Client: The target is the transcriptional regulator MraZ from Bacteroidota: MTGFIGEYHCKLDAKGRLSLPADMRKQLSPDDADSFVISRGVDDCLSLYTMSEWDRVMEKLRSLNRFKAKDRKFARMFQKGATKLSLDSSGRLLFPKALMGWAGIQKDIVLVANVDLWEVWDKKRYEELLDSDWEEFEGLAAEVMGDGDDE

The starting nanobody, numbered sequentially, is: DVQLVESGGGSVQAGGSLRLSCAASGKTSRIREMGWFRQAPGKEREGVAAGYPSSSKTYYADSVKGRFTVSLDNAENTVYLQMNSLKPEDTALYYCAALPVLIEGMLIPGLYDYWGQGTQVTVSS

Predicted complex (target, then binder):
């Protein structure tokens, strides 16, 4: 399995739809070419899963012990926060407004390959993240204080 | 295949500190999340802390928040757990684990595919 490659700068159209770049679409298998799942990302972005990768996620969720309350709660909340999307006839996706609001997406988007999935970033947030990562790298004070960041 | 090897365990008095390391080898590009778990005698394995190779985001169990810090060195494929202000109830076998799927595992042990052999931490009163 070959991972996804690239960083693509895109814009939403007037109706809030995103045209997927042709070079991104060429990386998709036929089984993954038309439908996706979108959810909150690890960072302040969105995760865009192919159906193949989403099936792997679902396999992991099905392996959880349903008699453990924490496992059931996690599985329910994770699935509740995800939405299936399909390309329209012009190759565009309409992202849910709630997810765009959470990710701060206005108009300018960066699609970033993350090995087996894509991240969907507001362009400004992505640029701020890159600057913040540099500053955090230089100032590694978190090791001294004994608590992690929720950036 | 991913292989994980923990080190840095030992015995300390309450209030002391230890730093655990977990070296990952093999197909480390498969690793999307890394976590620390622990298991005390007679108890279920529980999550301690988690981090991501591609993000500065971290998660901590409530029982260790403010005392433990997870950090990653992507160049060395190593995750660390700095444990400060140790308490007798922190006594456990500590495991490193890795998840090849990005789903914000939230320290749910059943989601992690790769596990180390564990390193013992003993905190005396």
């Amino acid at each position: 399995m070959t991972g996804f490659i690239g960083e693509y700068h895109c814009k939403l159209d007037a109706k809030g739809r995103l045209s997927l770049p042709a070079d991104m679409r060429k990386q998709l298998s036929p089984d993954d070419a038309d439908s996706f799942v979108i959810s909150r990302g690890v960072d302040d972005c969105l995760s865009l899963y192919t159906m193949s990768e989403w099936d792997r996620v679902m396999e992991k969720l099905r392996s959880l012990n349903r008699f453990k309350a924490k496992d059931r709660k996690f599985a329910r909340m994770f699935q509740k926060g995800a939405t299936k999307l399909s390309l329209d006839s012009s190759g565009r996706l309409l992202f849910p407004k709630a997810l765009m609001g959470w990710a701060g997406i206005q108009k300018d988007i960066v699609l970033v390959a993350n090995v087996d999935l894509w991240e969907v970033w507001d362009k400004k947030r992505y640029e701020e993240l890159l600057d913040s990562d540099w500053e955090e790298f230089e100032g590694l004070a978190a090791e001294v204080m004994g608590d992690g960041d929720d950036e | 295949d991913v292989q994980l090897v923990e080190s840095g365990g030992g015995s300390v008095q309450a209030g002391g500190s230890l730093r655990l390391s977990c070296a990952a080898s093999g197909k480390t590009s498969r690793i999307r999340e890394m976590g620390w778990f622990r298991q005390a005698p007679g108890k279920e394995r529980e999550g301690v802390a988690a981090g991501y190779p591609s993000s500065s985001k971290t998660y901590y169990a409530d029982s260790v928040k403010g005392r433990f810090t997870v950090s990653l060195d992507n160049a060395e494929n190593t995750v660390y757990l700095q444990m400060n202000s140790l308490k007798p109830e922190d006594t456990a076998l500590y495991y490193c684990a890795a998840l090849p799927v990005l789903i914000e595992g939230m320290l749910i042990p059943g989601l992690y595919d790769y596990w180390g052999q564990g390193t013992q931490v003993t905190v005396s009163s």

Consultant: Every structure and outcome here is a model's prediction, plausible but unverified by measurement.

Client: Take nanobody arginine 32 to threonine and leucine 102 to methionine. Arg32 contacts target Asn114, Val115 and Asp116; Leu102 contacts target Val42, Tyr49 and Leu117. Does this mutant bind more tightly than the starting design?

Consultant: No, less tightly, the model predicts, so the start remains the running best. No reliable pose emerges, leaving the cause unclear.

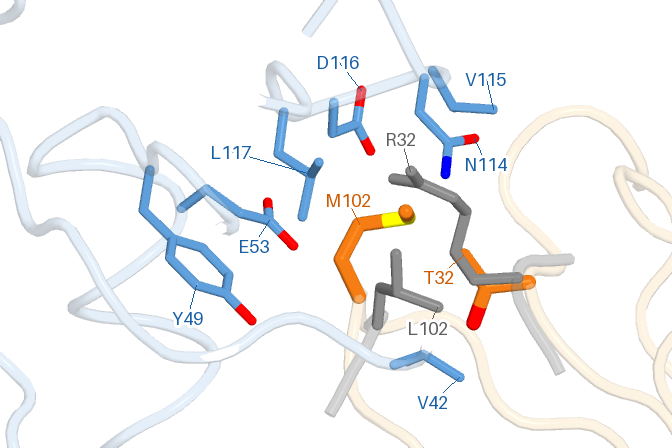
Arginine 32 to threonine and leucine 102 to methionine, with old side chains gray, new ones orange, and target residues including Val42 and Asp116 blue. Dashes in these pictures mark polar contacts in a single prediction; the text goes by what most predictions agree on, which may be fewer bonds.

Client: Consider serine 29 to phenylalanine and proline 100 to aspartate. Ser29 has no stable contact, and Pro100, in CDR3, grazes target Arg56. Is affinity lost?

Consultant: No, predicted affinity rises, making this the running best. Asp100 forms salt bridges with target Arg56 and Lys60, while Phe29 finds no consistent partner. Charge pairing probably helps, though neither mutation is tested alone.

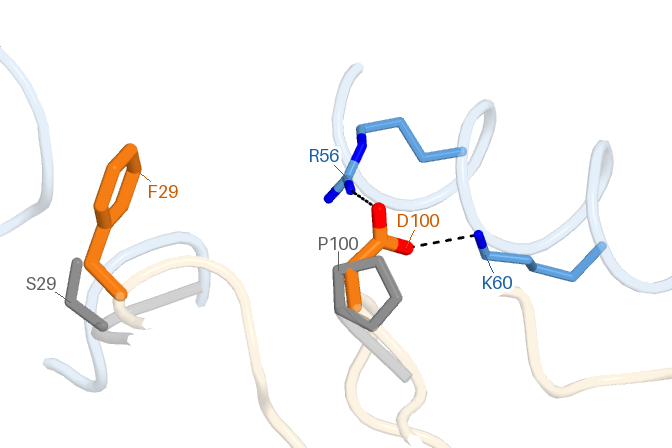
Proline 100 to aspartate and serine 29 to phenylalanine, with target Arg56 and Lys60.

Client: What do arginine 32 to lysine, tyrosine 52 to threonine, serine 55 to methionine and aspartate 113 to asparagine do to binding? The old residues' main target partners are Asp116, Val42, Asp43 and Lys60, respectively.

Consultant: They greatly weaken predicted binding and are dropped. No trustworthy pose remains to single out a cause.

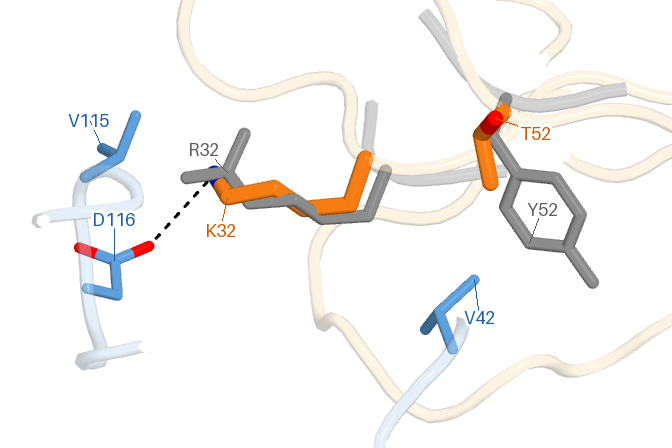
Arginine 32 to lysine and tyrosine 52 to threonine, with target Val42, Val115 and Asp116.

Client: Tyr52 rests against target Val42, and Ile103 against target Val57, Phe74 and Phe78. With tyrosine 52 to aspartate and isoleucine 103 to glutamine, is binding tighter or looser?

Consultant: Far looser, by prediction, so neither stays. The pose is uncertain, but polar groups plausibly suit these hydrophobic surfaces poorly.

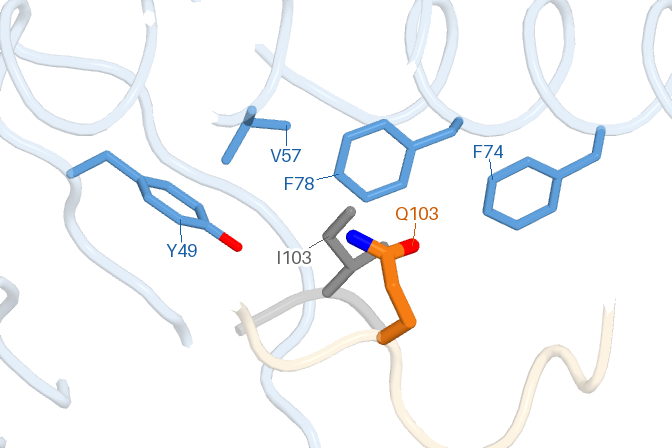
Isoleucine 103 to glutamine, overlaid on the earlier pose, with target Val57, Phe74 and Phe78.

Client: Arg32 contacts target Val115 and Asp116, and Glu104 lies against target Arg40. Do arginine 32 to phenylalanine and glutamate 104 to histidine give tighter binding than the running best?

Consultant: No, computed binding is weaker, and both are discarded. Phe32 keeps Val115 but cannot pair with Asp116, while His104 only brushes target Val42 and Phe74. The lost contacts seem to go uncompensated.

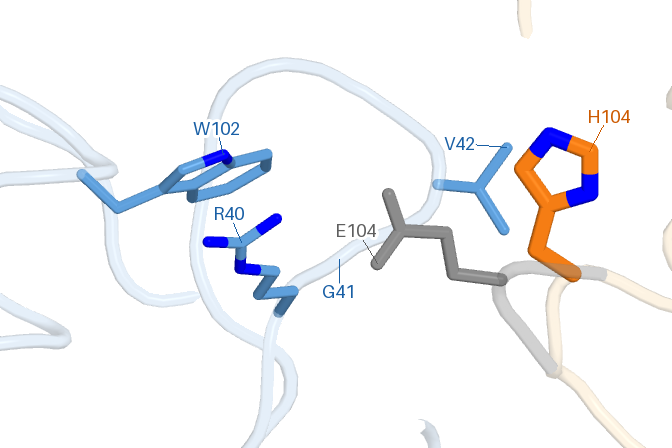
Glutamate 104 to histidine, with target Arg40 and Val42.

Client: In CDR2, Tyr52 touches target Val42 and Ser55 hydrogen-bonds to target Asp43. Do tyrosine 52 to phenylalanine and serine 55 to arginine cost affinity?

Consultant: Yes, predicted affinity falls, so the running best stands. Arg55 reaches target Glu119, but Phe52 and nanobody Lys57 stop packing against Val42. The new salt bridge may not repay that loss.

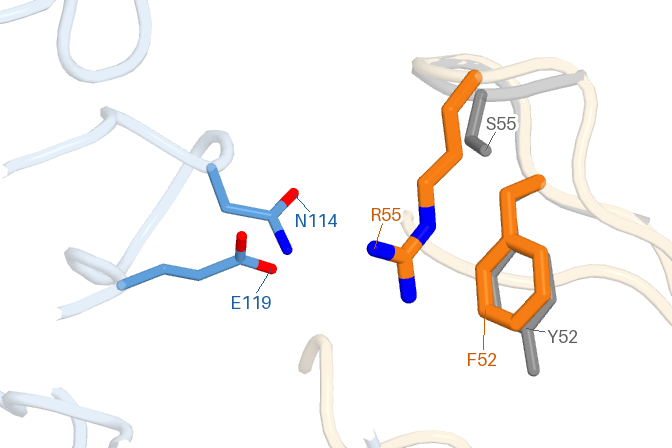
Serine 55 to arginine and tyrosine 52 to phenylalanine, with the old binder overlaid on the new pose, near target Asn114 and Glu119.

Client: What about arginine 32 to histidine and glutamate 104 to leucine, replacing the residues beside target Val115 and Asp116, and target Arg40?

Consultant: They strengthen modelled binding and join the running best. His32 settles against target Asn114, and Leu104 against target Val42. Leucine plausibly suits that nonpolar neighbor, though the credit cannot be divided.

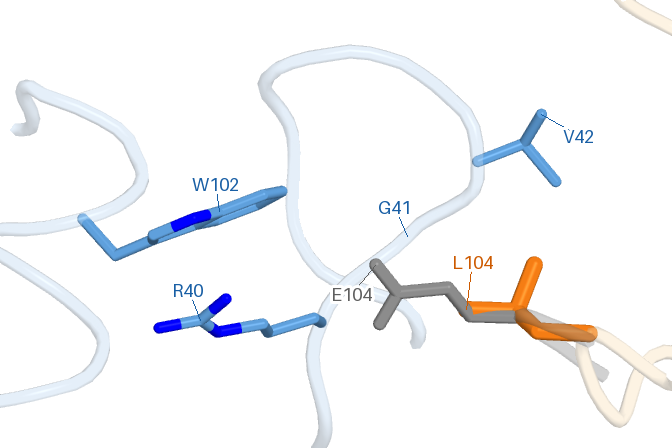
Glutamate 104 to leucine, with target Arg40 and Val42.

Client: Try phenylalanine 29 to threonine, tyrosine 52 to histidine, isoleucine 103 to leucine and leucine 104 to tyrosine. On the target, Phe29 now touches Val115, Tyr52 and Leu104 touch Val42, and Ile103 touches Val57, Leu61, Phe74 and Phe78. Tighter or looser?

Consultant: Much looser in the model, so all are dropped. His52 and Tyr104 keep Val42, but Thr29 scarcely reaches Val115, and Leu103 loses Leu61 and Phe74. Shape may matter as well as hydrophobicity.

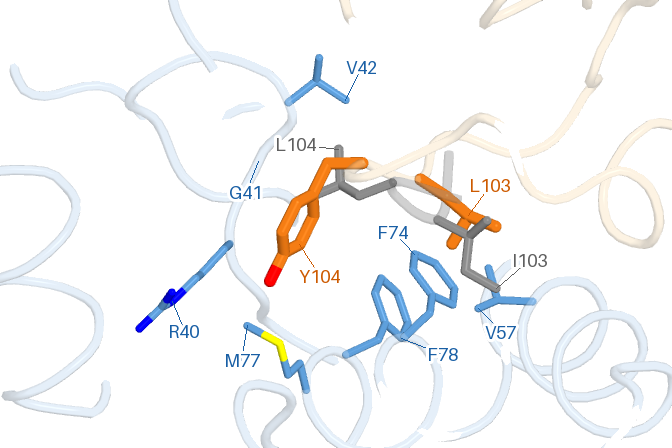
Isoleucine 103 to leucine and leucine 104 to tyrosine, with target Val42, Val57, Phe74 and Phe78.

Client: Consider arginine 30 to histidine, glutamate 33 to alanine, proline 53 to threonine and proline 109 to glutamate. Arg30 sits near target Arg56; the others make no lasting contact. Does this mutant bind more tightly?

Consultant: Yes, it is predicted to, and all four carry forward. His30 hydrogen-bonds to target Thr2 and Asp116, and nanobody His32 also bonds to Asp116. Replacing repulsion with hydrogen bonds probably helps, although the other three, still without contacts, could contribute indirectly.

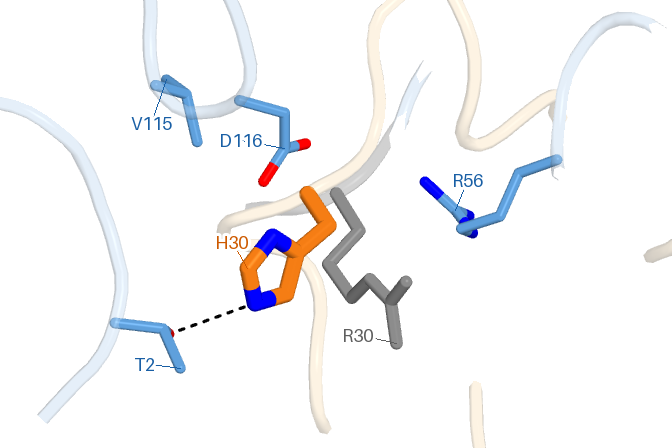
Arginine 30 to histidine, with target Thr2, Arg56 and Asp116.

Client: Take aspartate 100 to tryptophan, leucine 102 to isoleucine, isoleucine 108 to leucine and aspartate 113 to glutamate. Their respective target partners are Arg56 and Lys60; Val42, Tyr49 and Leu117; Asp71 and Phe74; and Lys60. Is affinity lost?

Consultant: Yes, predicted affinity drops sharply, and none is kept. Leu108 retains Phe74 and Glu113 retains Lys60, but Trp100 forfeits the salt bridges and Ile102 loses Val42. Those losses are the likeliest causes.

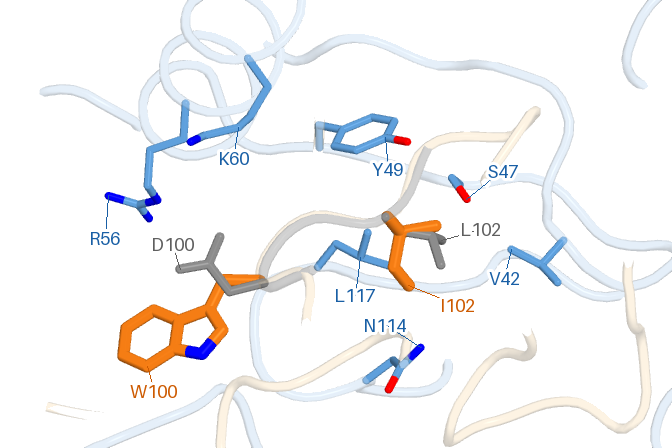
Leucine 102 to isoleucine and aspartate 100 to tryptophan, with target Val42, Arg56, Lys60 and Leu117.

Client: What do glycine 105 to serine, isoleucine 108 to leucine, leucine 111 to phenylalanine and aspartate 113 to glycine do? The first three sit by target Phe74, Leu111 also touches target Lys60 and Leu64, and Asp113 pairs with Lys60.

Consultant: They markedly weaken computed binding and are set aside. Ser105 and Leu108 contact Phe74, and Phe111 adds target Leu61, but Gly113 cannot form the salt bridge. Extra packing may not replace that charge.

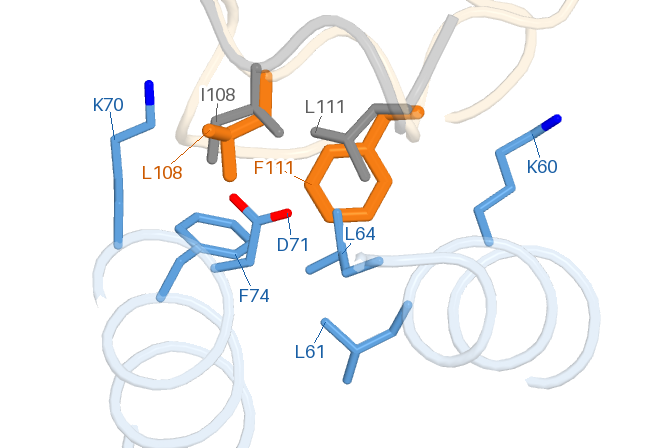
Leucine 111 to phenylalanine and isoleucine 108 to leucine, with target Lys60, Leu61, Leu64 and Phe74.

Client: His30 hydrogen-bonds to target Thr2 and Asp116, and Ser55 to target Asp43. With histidine 30 to lysine and serine 55 to alanine, is binding tighter or looser?

Consultant: Looser, the model predicts, so both are dropped. Lys30 merely skims target Val115, and Ala55 touches target Val42. The missing hydrogen bonds probably account for it.

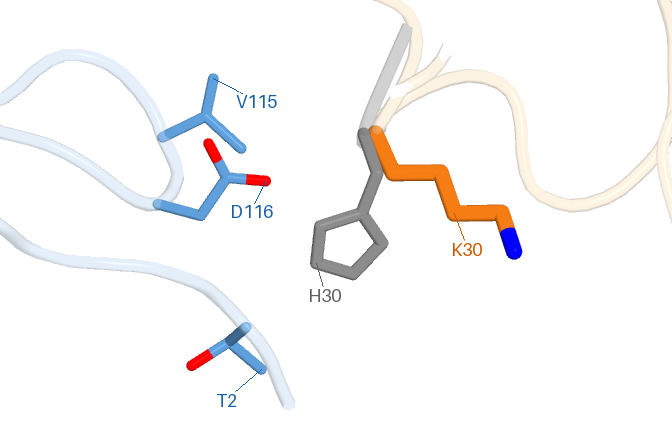
Histidine 30 to lysine, with target Thr2, Val115 and Asp116.

Client: Try phenylalanine 29 to tyrosine, serine 55 to threonine, glycine 105 to arginine and aspartate 113 to arginine. On the target, the originals meet Gly3 and Val115, Asp43, Phe74 faintly, and Lys60, respectively. Does this mutant bind more tightly?

Consultant: No, far less tightly by prediction, and it is discarded. Arg105 leans on Phe74, but Tyr29 loses Gly3, Thr55 loses the hydrogen bond, and Arg113 approaches target Arg56. Trading attraction for repulsion likely contributes.

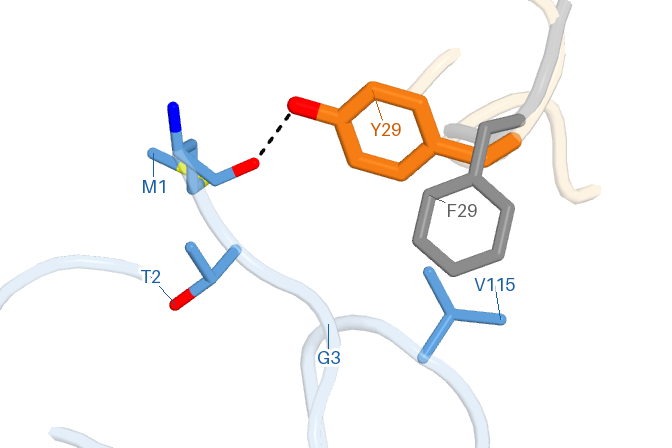
Phenylalanine 29 to tyrosine, with target Gly3 and Val115.

Client: Lys57 engages target Val42 and Asp44, and Leu104 lies against target Val42 and Phe78. Do lysine 57 to tryptophan and leucine 104 to glutamate cost affinity?

Consultant: Yes, modelled affinity falls, so neither stays. Both new residues make only glancing contacts. Tryptophan gives up the Asp44 salt bridge, and glutamate probably suits the hydrophobic patch poorly.

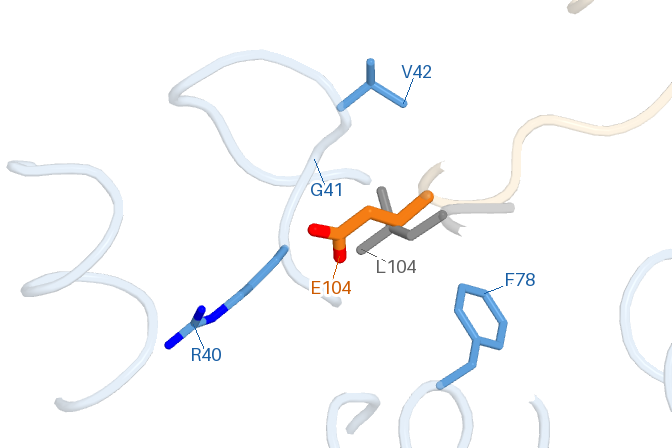
Leucine 104 to glutamate, with target Arg40, Val42 and Phe78.

Client: What do histidine 30 to tyrosine, leucine 104 to isoleucine, glycine 105 to lysine and leucine 111 to tryptophan do? Their respective target neighbors are Thr2 and Asp116; Val42 and Phe78; Phe74; and Lys60, Leu64 and Phe74.

Consultant: They greatly weaken predicted binding and are dropped. Lys105 touches Phe74 and Trp111 keeps leucine's partners, but Tyr30 bonds to target Met1 instead, Ile104 loses Val42, and nanobody Asp100 loses its bridge to Lys60. Added bulk may disturb the fit.

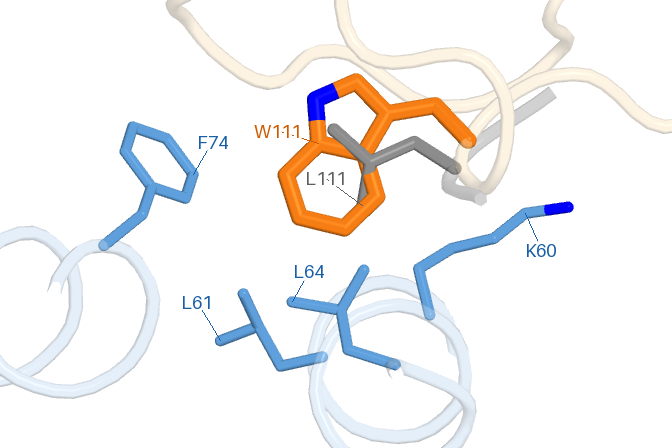
Leucine 111 to tryptophan, with target Lys60, Leu64 and Phe74.

Client: Tyr52 touches target Val42, and Ile108 touches target Asp71 and Phe74. With tyrosine 52 to arginine and isoleucine 108 to alanine, is binding tighter or looser?

Consultant: Far looser, by prediction, so neither is kept. Arg52 pairs with target Asp43, but nanobody Ser55 loses its bond there, and Ala108 seems too short to reach Phe74.

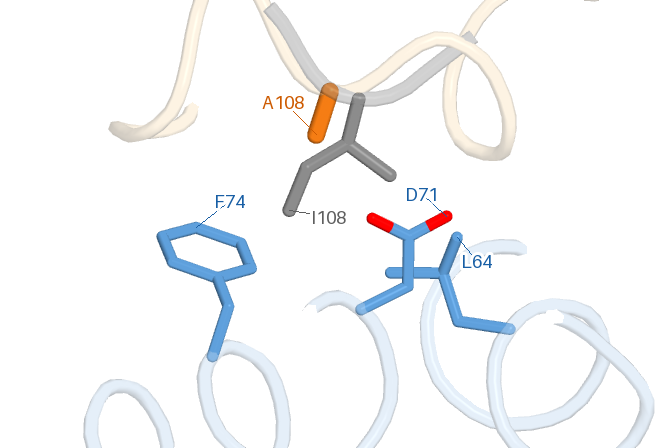
Isoleucine 108 to alanine, with target Leu64, Asp71 and Phe74.

Client: Which design is best overall?

Consultant: The one that gains Phe29, His30, His32, Ala33, Thr53, Asp100, Leu104 and Glu109, predicted to bind far better than the start, with a confidently modelled interface: DVQLVESGGGSVQAGGSLRLSCAASGKTFHIHAMGWFRQAPGKEREGVAAGYTSSSKTYYADSVKGRFTVSLDNAENTVYLQMNSLKPEDTALYYCAALDVLILGMLIEGLYDYWGQGTQVTVSS

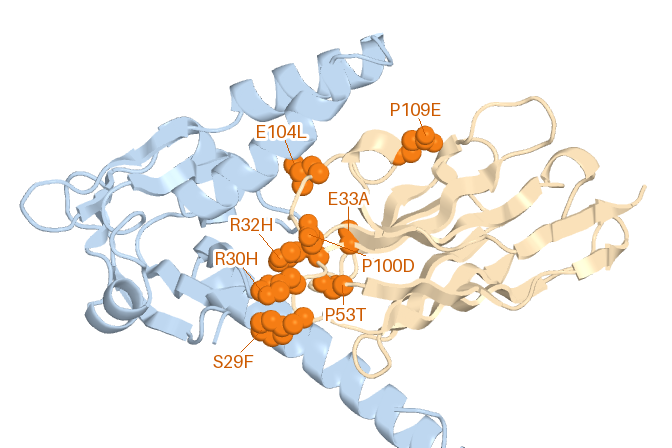
The final complex, with the target pale blue, the nanobody pale orange and the mutated side chains as orange spheres.

Client: What does this target want from a binder?

Consultant: The predictions favor a hydrophobic CDR3 supported by acidic residues. Nanobody Leu102, Ile103, Leu104, Ile108 and Leu111 cover target Val42, Val57, Leu64, Phe74, Phe78 and Leu117, while nanobody Asp100 and Asp113 meet the target's basic Arg56 and Lys60 patch.

In CDR1, they favor Phe29 against target Val115 and histidines at 30 and 32 bonding to target Asp116. In CDR2, they favor Tyr52, Ser55 and Lys57 along the target's Val42 to Asp44 loop.

They disfavor positive charge near target Arg56, polar residues at nanobody 103 and 104, shrinking 108, and enlarging 105 or 111. Even swaps between leucine and isoleucine appear only in mutants predicted to be weaker. Since every mutant combines mutations, each single-position preference remains an inference.